# Fitting a minibinder to the helices of a GAF domain protein

How can a small protein hold on to a helical surface where greasy side chains lie among hydroxyls, amides and charges? Covering hydrocarbon is generally rewarding, but a polar group stripped of water needs a new partner. This is the problem that a GAF domain-containing protein from Bacillaceae poses for a 94-residue minibinder.

Target sequence: MTISTDLASIHILSSVYQSNNISEICLKTVKTLCEKVDYINWAGIYLHENEETRLHASAGDGENMQSQLAFPIKNRNEEIGVLVVKSRQWIVFDVTDVSTLETVAFELGELCT

Starting binder: QDSIKSLRALIQEFAATSKDNGKKGSLLEDPLDDFEENGSDKARSDFLNALNDVVDDYAEAAEENGEDSDEARDFFRELFFGLREFFREIRRQQ

Co-folded model of the target and the binder:
């Protein structure tokens, strides 16, 4: 349901603009996606730290996933992490979901200074 | 500034599309006026929380009543980009 992703992105922007803490924002992002988008069953943000990639925040239940999308999180043209969303539904993400989630990942990258 | 005027215009356009959207839009007017007037962290949080409530109310109605429309989708997309531009402007000034 594409309208659900659009609505979730407004909640995410709201938290981005109320907080200066990247860890809080990442956690709120993955929780909001799982809570507001009924076909997003798991969401996670991986960050690249000290030449390692670690799952920084996640929400939902990762069992029996049928589809996923991954969006690089970039700051100044450098990949600093990845936003991943997963669904138990087969072929559920559409072009609006992709566009919206790419924008979310972009805004997350702009927070890192 | 110009971006807050753009947000107000979007909210007014949304409110004009239906009676239910008029009620939702009116919940945003006072918090936006307060934010325009004083620009405080509290006024910002009040507006963003009211916006989250309006979004939640719309999502509930759409799910319960099947009231998903191209007009509402267009509004929320425009709102998303308008909020992004508005708050990027504020962050650059801080």
């Amino acid at each position: 349901m594409t309208i659900s992703t659009d609505l979730a992105s407004i909640h995410i922007l709201s938290s981005v603009y109320q907080s200066n803490n990247i860890s809080e924002i990442c956690l709120k992002t993955v929780k909001t996606l799982c809570e507001k988008v009924d076909y997003i069953n798991w969401a996670g943000i991986y960050l690249h730290e000290n030449e390692e990639t670690r799952l920084h925040a996640s929400a939902g239940d990762g069992e029996n996933m049928q589809s996923q999308l991954a969006f690089p999180i970039k700051n100044r043209n450098e990949e600093i992490g990845v936003l991943v969303v997963k669904s138990r539904q087969w072929i559920v993400f559409d072009v609006t979901d992709v566009s919206t989630l790419e924008t979310v990942a972009f805004e997350l990258g702009e927070l890192c200074t | 500034q110009d971006s807050i005027k753009s947000l107000r215009a979007l909210i007014q356009e949304f409110a004009a599309t239906s009676k239910d959207n008029g009620k939702k839009g009116s919940l945003l007017e006072d918090p936006l006026d307060d934010f325009e007037e004083n620009g405080s962290d509290k006024a910002r949080s009040d507006f963003l929380n009211a916006l989250n409530d309006v979004v939640d109310d719309y999502a509930e109605a759409a799910e319960e009543n099947g009231e998903d429309s191209d007009e509402a989708r267009d509004f929320f997309r425009e709102l998303f980009f308008g909020l992004r531009e508005f708050f990027r402007e504020i962050r650059r000034q801080q």

All structures and effects on binding described here come from calculation, not laboratory measurement. Each mutant is made from, and compared with, the best design so far, called the parent sequence. Mutations are always in the binder, and target residues are identified as such.

## L83I

Q: What happens when L83, in helix 4, becomes its isomer isoleucine?

A: Predicted affinity is essentially unchanged, and the parent sequence stays. Leucine only grazes target I10, L13 and Y17, and isoleucine grazes just I10, so there is probably little to lose.

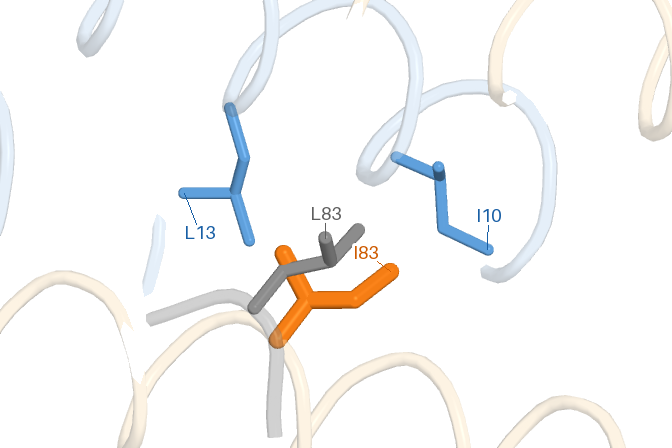
L83I near target I10 and L13, with the old side chain in gray, the new one in orange and target residues in blue. The close-ups each come from a single predicted structure, whose polar contacts are dashed; the text goes by what most predictions agree on, which may be fewer bonds.

## R44K

Q: Can lysine stand in for arginine at position 44 of helix 3?

A: The calculation rates them about equally, so R44 remains. Both hydrogen-bond to the backbone of target Y17, a job that either positively charged donor can apparently do.

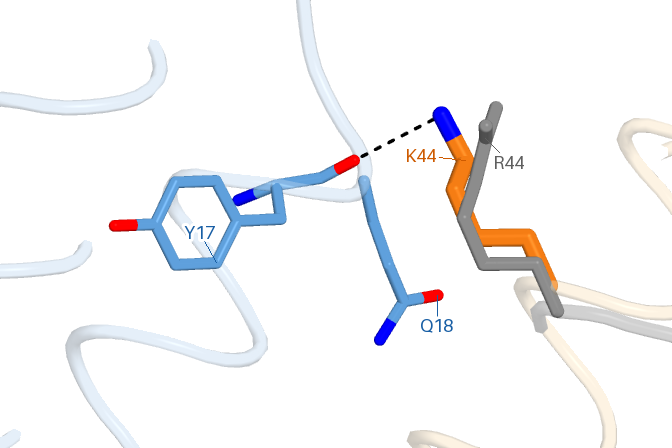
R44K beside target Y17 and Q18.

## E37D

Q: Does shortening E37, in helix 2, to aspartate matter?

A: The prediction hardly moves, and the mutation is not kept. Neither acid makes steady contact with the target.

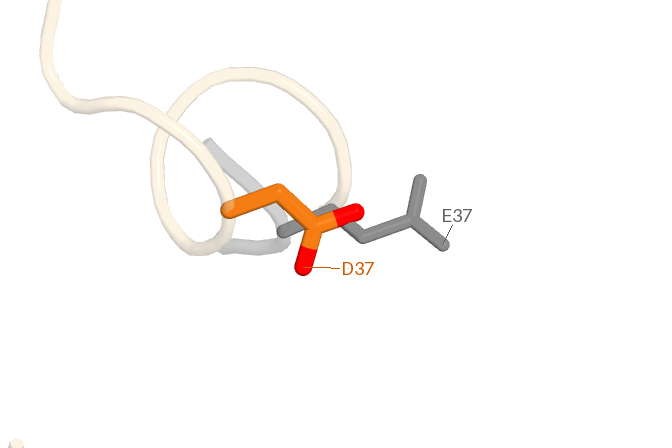
E37D, with no target residue close enough to draw.

## R84Y

Q: What follows from trading the charge of R84, in helix 4, for a tyrosine ring?

A: The modelled interface improves, and this mutant becomes the parent sequence. Arginine lies against target T103 and E107 and forms a salt bridge with the latter. Tyrosine gives up the bridge but keeps the packing and extends it to target F106. Binder S45 and N49 also gain hydrogen bonds to target Q18, while binder N52 loses its bond to target H11. The wider packing may outweigh the lost charge pair, though the distant changes could contribute.

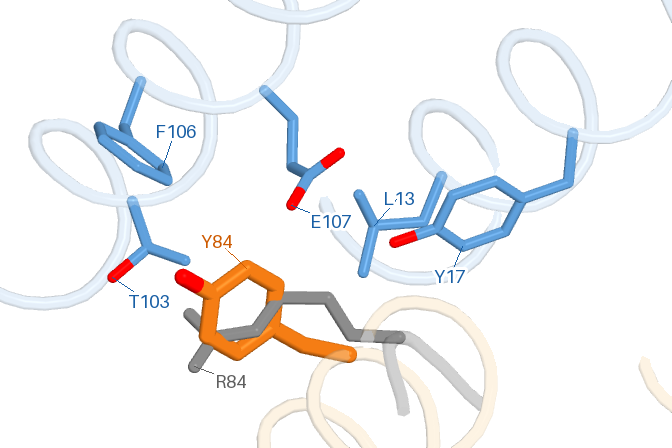
R84Y among target L13, Y17, T103, F106 and E107.

## F80W

Q: How does the larger tryptophan fare in place of F80, in helix 4?

A: It is disfavored by the calculation and dropped. Phenylalanine nestles among target S9, I10, L13, T100, T103 and V104. Tryptophan adds hydrogen bonding to target S9 but loses L13, T100 and V104. The new bonding seems poor payment for a snug, largely nonpolar fit.

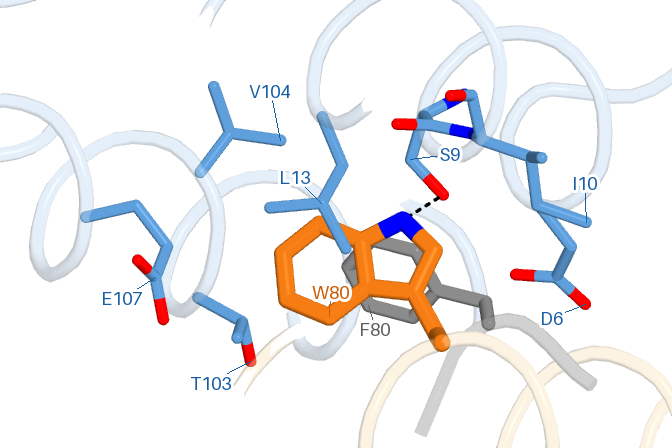
F80W among target D6, S9, I10, L13, T103, V104 and E107.

## F87Y

Q: What does a hydroxyl added to F87, in helix 4, do?

A: Predicted affinity decreases, so F87 stays. Tyrosine keeps phenylalanine's contact with target Y17 and also reaches V16 and E107. However, binder L51 and F80 both lose target I10, and F80 loses target V104. The binder may shift at the expense of central packing, which new salt bridges to target D94 and E110 fail to offset.

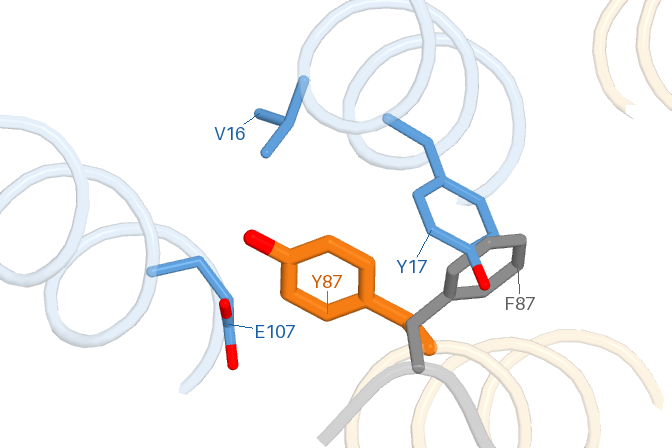
F87Y beside target V16, Y17 and E107.

## F76W and L79E

Q: What if helix 4 takes both a tryptophan at 76 and a glutamate at 79?

A: The mutant comes out far behind in the prediction and is discarded. In the parent, F76 rests on target I3 and L7, and L79 on target I10, whereas the mutant cannot be placed reliably on the target. Extra bulk or a charge against this greasy strip could each be responsible.

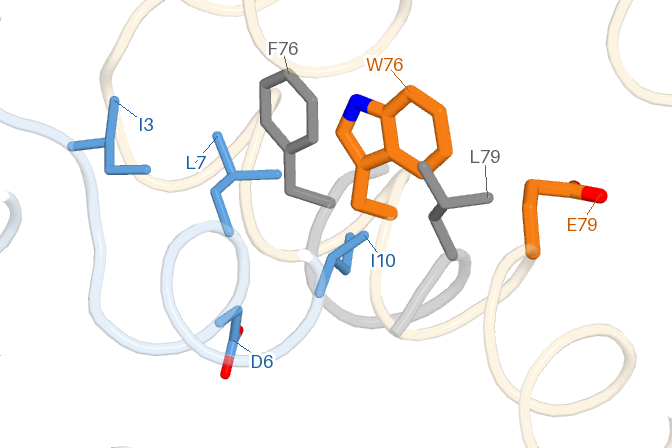
F76W and L79E with target I3, D6, L7 and I10.

## Y84M

Q: How does flexible methionine compare with the ring of Y84?

A: The two are about level in the prediction, and tyrosine is retained. Methionine still touches target T103 and E107 but not F106. Binder R88 takes up that contact and forms a salt bridge with target E107, which may compensate. A ring is apparently not essential here.

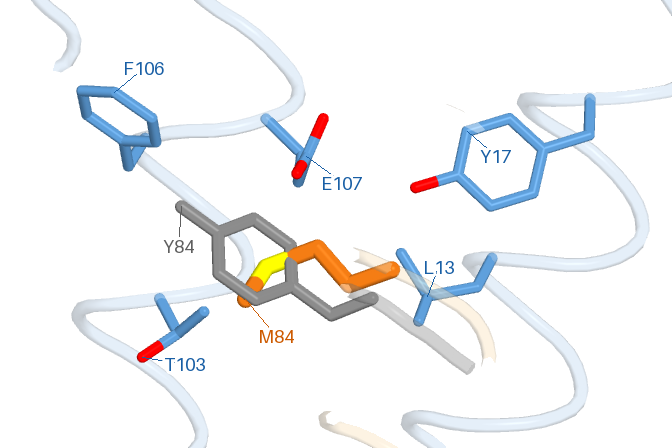
Y84M among target L13, Y17, T103, F106 and E107.

## Y84W

Q: And what of tryptophan at the same position?

A: The modelled interface deteriorates sharply, leaving Y84 in place. Tryptophan abandons target T103 and F106 for L13, V16 and Y17, keeping E107. Binder F80 meanwhile loses target L13, and binder L79 loses target I10. The double ring probably needs too much room and displaces its neighbors.

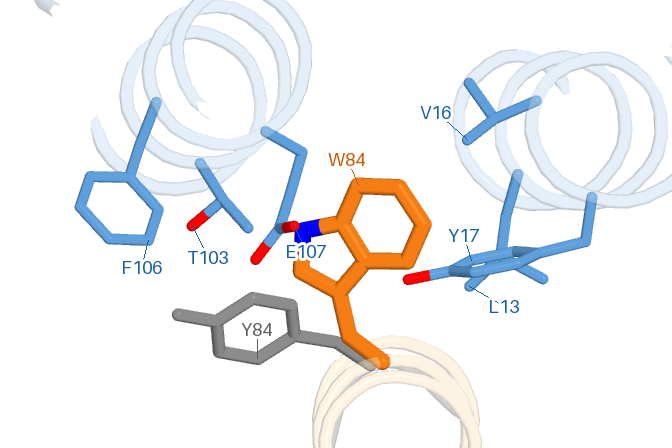
Y84W among target L13, V16, Y17, T103, F106 and E107.

## F80Y

Q: What is the effect of giving F80 a hydroxyl?

A: Predicted affinity falls, and phenylalanine is kept. Tyrosine holds target S9, I10, L13 and T103 but, like tryptophan, loses T100 and V104. Its hydroxyl gains no hydrogen bond to the target, suggesting a pocket poorly suited to a longer, polar-tipped ring.

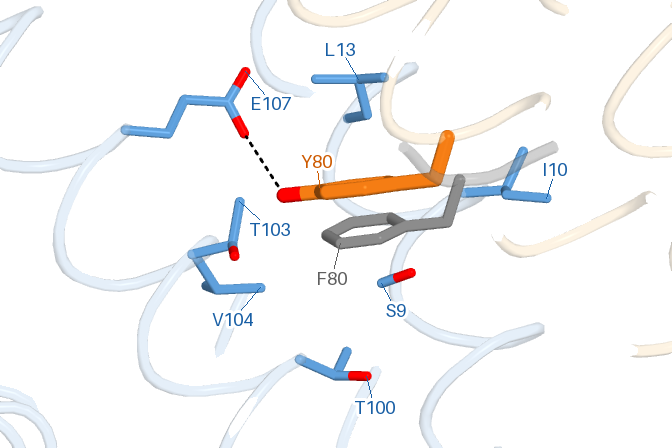
F80Y among target S9, I10, L13, T100, T103, V104 and E107.

## R44L and D68L

Q: What comes of replacing both R44, in helix 3, and D68, in helix 4, with leucine?

A: The calculation strongly disfavors the pair, and neither is kept. L68 packs against target I3, which aspartate only brushes, but L44 cannot make arginine's hydrogen bond to the backbone of target Y17. Binder S45 also loses its bond to target Q18. Losing these polar links is a plausible cause, although the mutations are not tested separately.

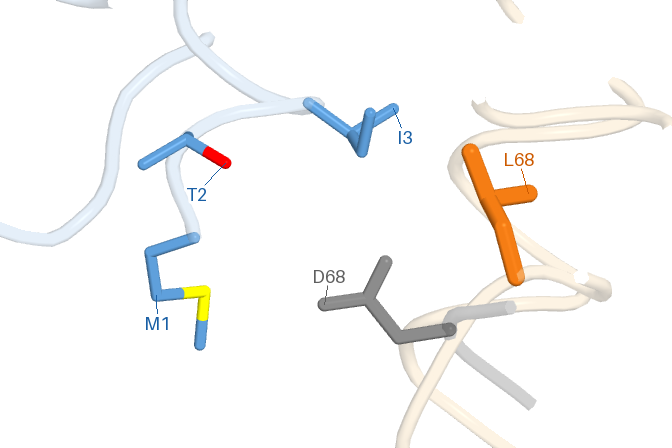
D68L beside target M1, T2 and I3.

## F76I and F80I

Q: How do isoleucines perform in place of the helix 4 rings F76 and F80?

A: This mutant falls behind in the prediction and is set aside. Position 76 keeps target I3 but swaps L7 for D6, while position 80 leaves most of its pocket and touches only target D6 and I10. The shorter, branched side chains probably lack the reach of the rings, though their individual costs are unknown.

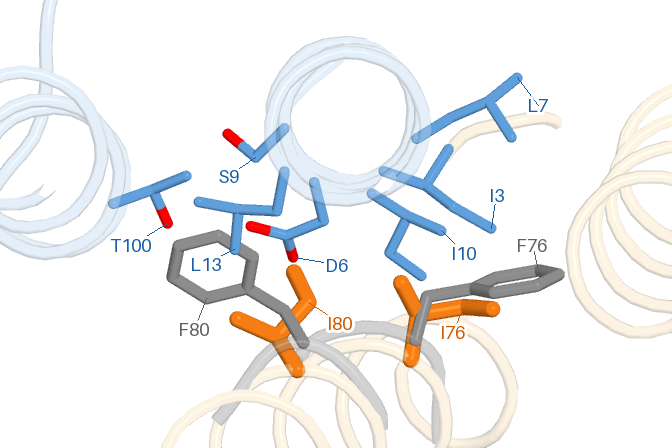
F76I and F80I among target I3, D6, L7, S9, I10, L13 and T100.

## S69E

Q: What happens when S69, in helix 4, becomes glutamate?

A: Predicted affinity increases, and S69E joins R84Y in the parent sequence. Serine has no steady contact, and glutamate merely skims target T2 and I3. Nearby, binder R73 gains a hydrogen bond to the backbone of target T2 and a salt bridge with target D6, although binder F80 loses some packing. The benefit may be indirect, since a glutamate one helical turn away could help position that arginine.

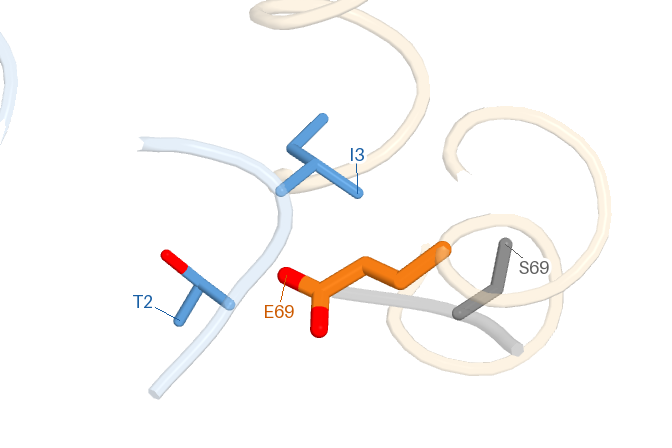
S69E beside target T2 and I3.

## L48M

Q: Can unbranched methionine replace L48, in helix 3?

A: The modelled interface deteriorates, so leucine stays. Both touch target S14 and Q18, but methionine misses Y17, and neighboring binder N49 loses its hydrogen bond to Q18. Leucine's compact, branched shape may fit this spot better.

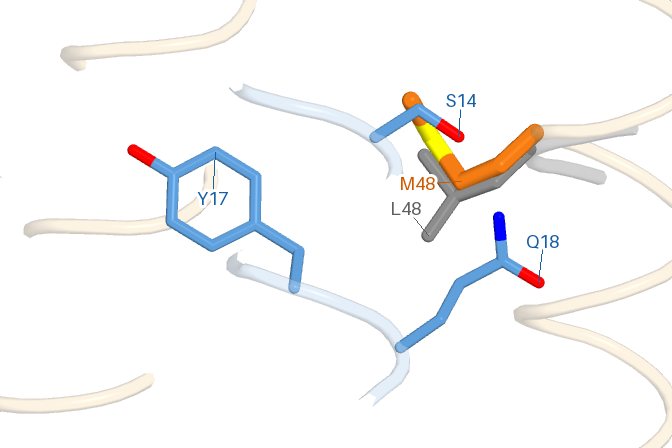
L48M beside target S14, Y17 and Q18.

## D56P and F87L

Q: What results from proline at 56, in helix 3, together with leucine at 87, in helix 4?

A: Predicted affinity drops steeply, and the pair is rejected. No dependable bound arrangement emerges. In the parent, D56 hydrogen-bonds to target H11 and pairs with target K36, while F87 lies on target Y17. Proline can make neither polar link and tends to break helices, making it the likelier culprit, but this mutant cannot establish that.

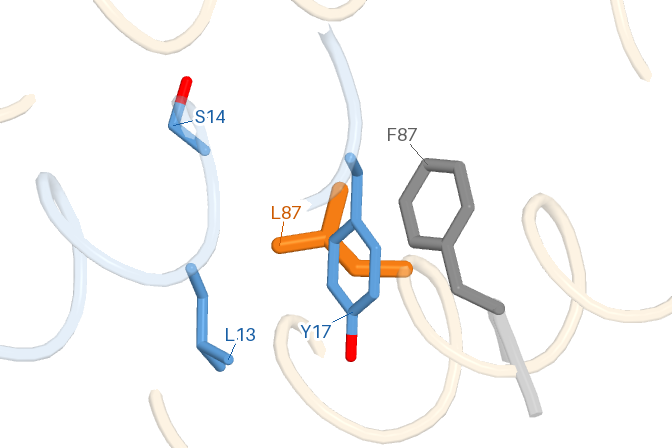
F87L, laid onto the parent's pose, with target L13, S14 and Y17.

## A59D

Q: What does an aspartate do in place of A59, in helix 3?

A: It is disfavored by the calculation, and alanine remains. Alanine sits against target I3 and L7, whereas aspartate retains only L7. Binder R73 also gives up target T2 and D6 for a salt bridge with target D94. A charge beside these hydrocarbon side chains likely unsettles this end of the interface.

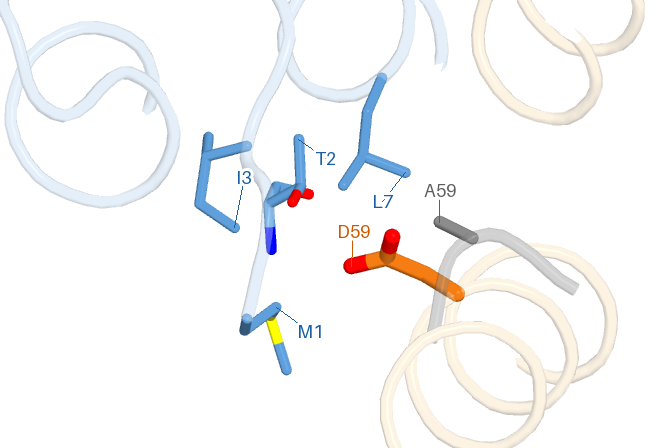
A59D near target M1, T2, I3 and L7.

## N49V and F80Q

Q: How does the binder respond to valine at 49, in helix 3, with glutamine at 80, in helix 4?

A: The mutant comes out behind in the prediction and is not carried forward. Valine loses asparagine's hydrogen bond to target Q18. Glutamine keeps target L13 but gives up phenylalanine's packing on S9, I10 and T103. Either loss could matter, and the second echoes the earlier mutants at position 80.

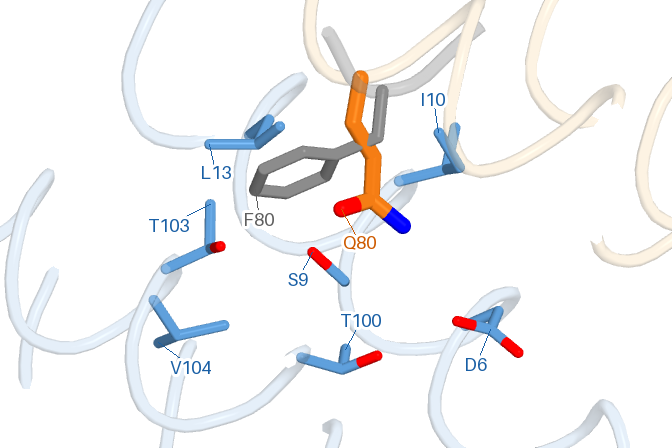
F80Q among target D6, S9, I10, L13, T100, T103 and V104.

## Y84R and F87L

Q: What if position 84 returns to arginine while F87, a turn along helix 4, becomes leucine?

A: The pair is favored by the calculation and enters the parent sequence. R84 keeps target E107 and trades F106 for L13, while L87 keeps target Y17 and adds L13. Binder R88 now lies against target Y17 and hydrogen-bonds to it, though helix 3 loses some contacts. The smaller leucine may let its neighbors settle closer, but neither mutation can take sole credit. Since tyrosine earlier comes out ahead of arginine, the preference at 84 seems to depend on its surroundings.

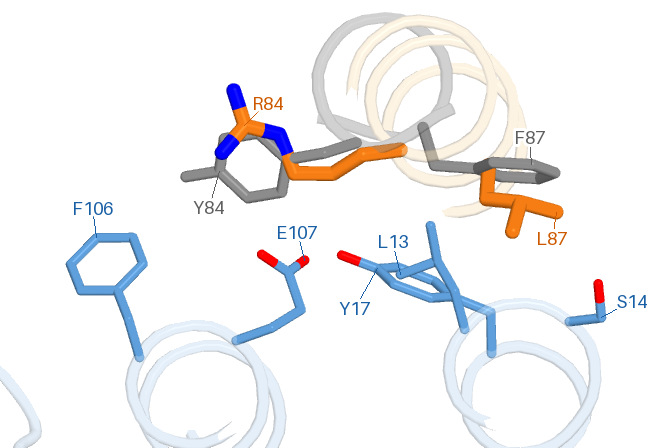
Y84R and F87L among target L13, S14, Y17, F106 and E107.

## L48H

Q: How does histidine fare in place of L48, in helix 3?

A: The modelled interface deteriorates severely, and leucine is retained. L48 rests against target Q18 in the parent, but the mutant has no trustworthy placement on the target. A rigid, polar ring may fit badly here, though there are no mutant contacts to confirm this.

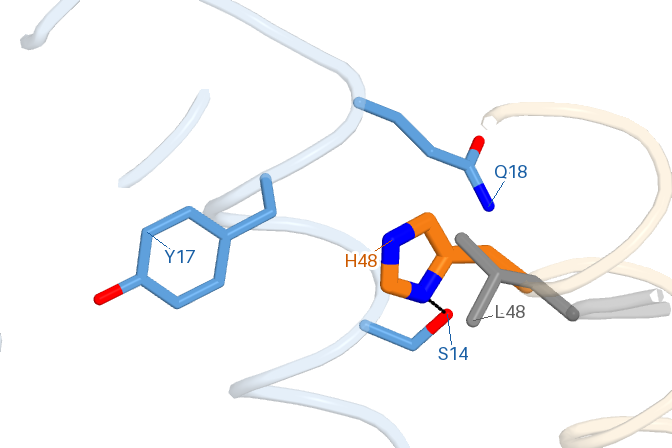
L48H with target S14, Y17 and Q18.

## The resulting design

The best design overall is the Y84R and F87L mutant, which also carries S69E. With position 84 back to arginine, it differs from the start only by S69E and F87L. It comes out far ahead of the start in the prediction, with a confidently modelled interface.

Final binder: QDSIKSLRALIQEFAATSKDNGKKGSLLEDPLDDFEENGSDKARSDFLNALNDVVDDYAEAAEENGEDEDEARDFFRELFFGLREFLREIRRQQ

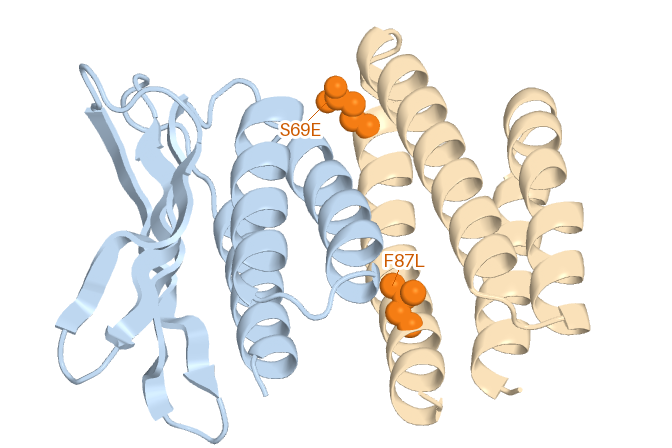
The final complex, with the target in pale blue, the binder in pale orange and side chains that differ from the start as orange spheres.

## What this target wants from a binder

The predictions favor a nonpolar face, built from binder helices 3 and 4, over target I3, L7, I10, L13 and Y17. Binder V55, A59 and F76 cover the I3 and L7 end, L79 and F80 meet I10, and L83 and L87 continue across L13 toward Y17. Phenylalanine is preferred to every alternative tried at 80, as is leucine at 48, beside target Q18. Leucine at 87 is favored in combination with R84.

Around this face, the modelled interface uses complementary polar partners. Binder D56 meets target H11 and K36, while binder S45 and N52 hydrogen-bond to target Q18 and S14, respectively. Binder R73 and R77 pair with target D6, and binder R88 with target E107. Glutamate at 69 is favored despite little direct contact.

The calculations argue against tryptophan at 80 or 84, tyrosine at 80 or 87, and aspartate at 59. Paired mutations also suggest caution with a charge at 79, a proline at 56 or the loss of a hydrogen-bond donor at 44. Overall, the predictions favor side chains that fit without disturbing their neighbors over those that simply add bulk.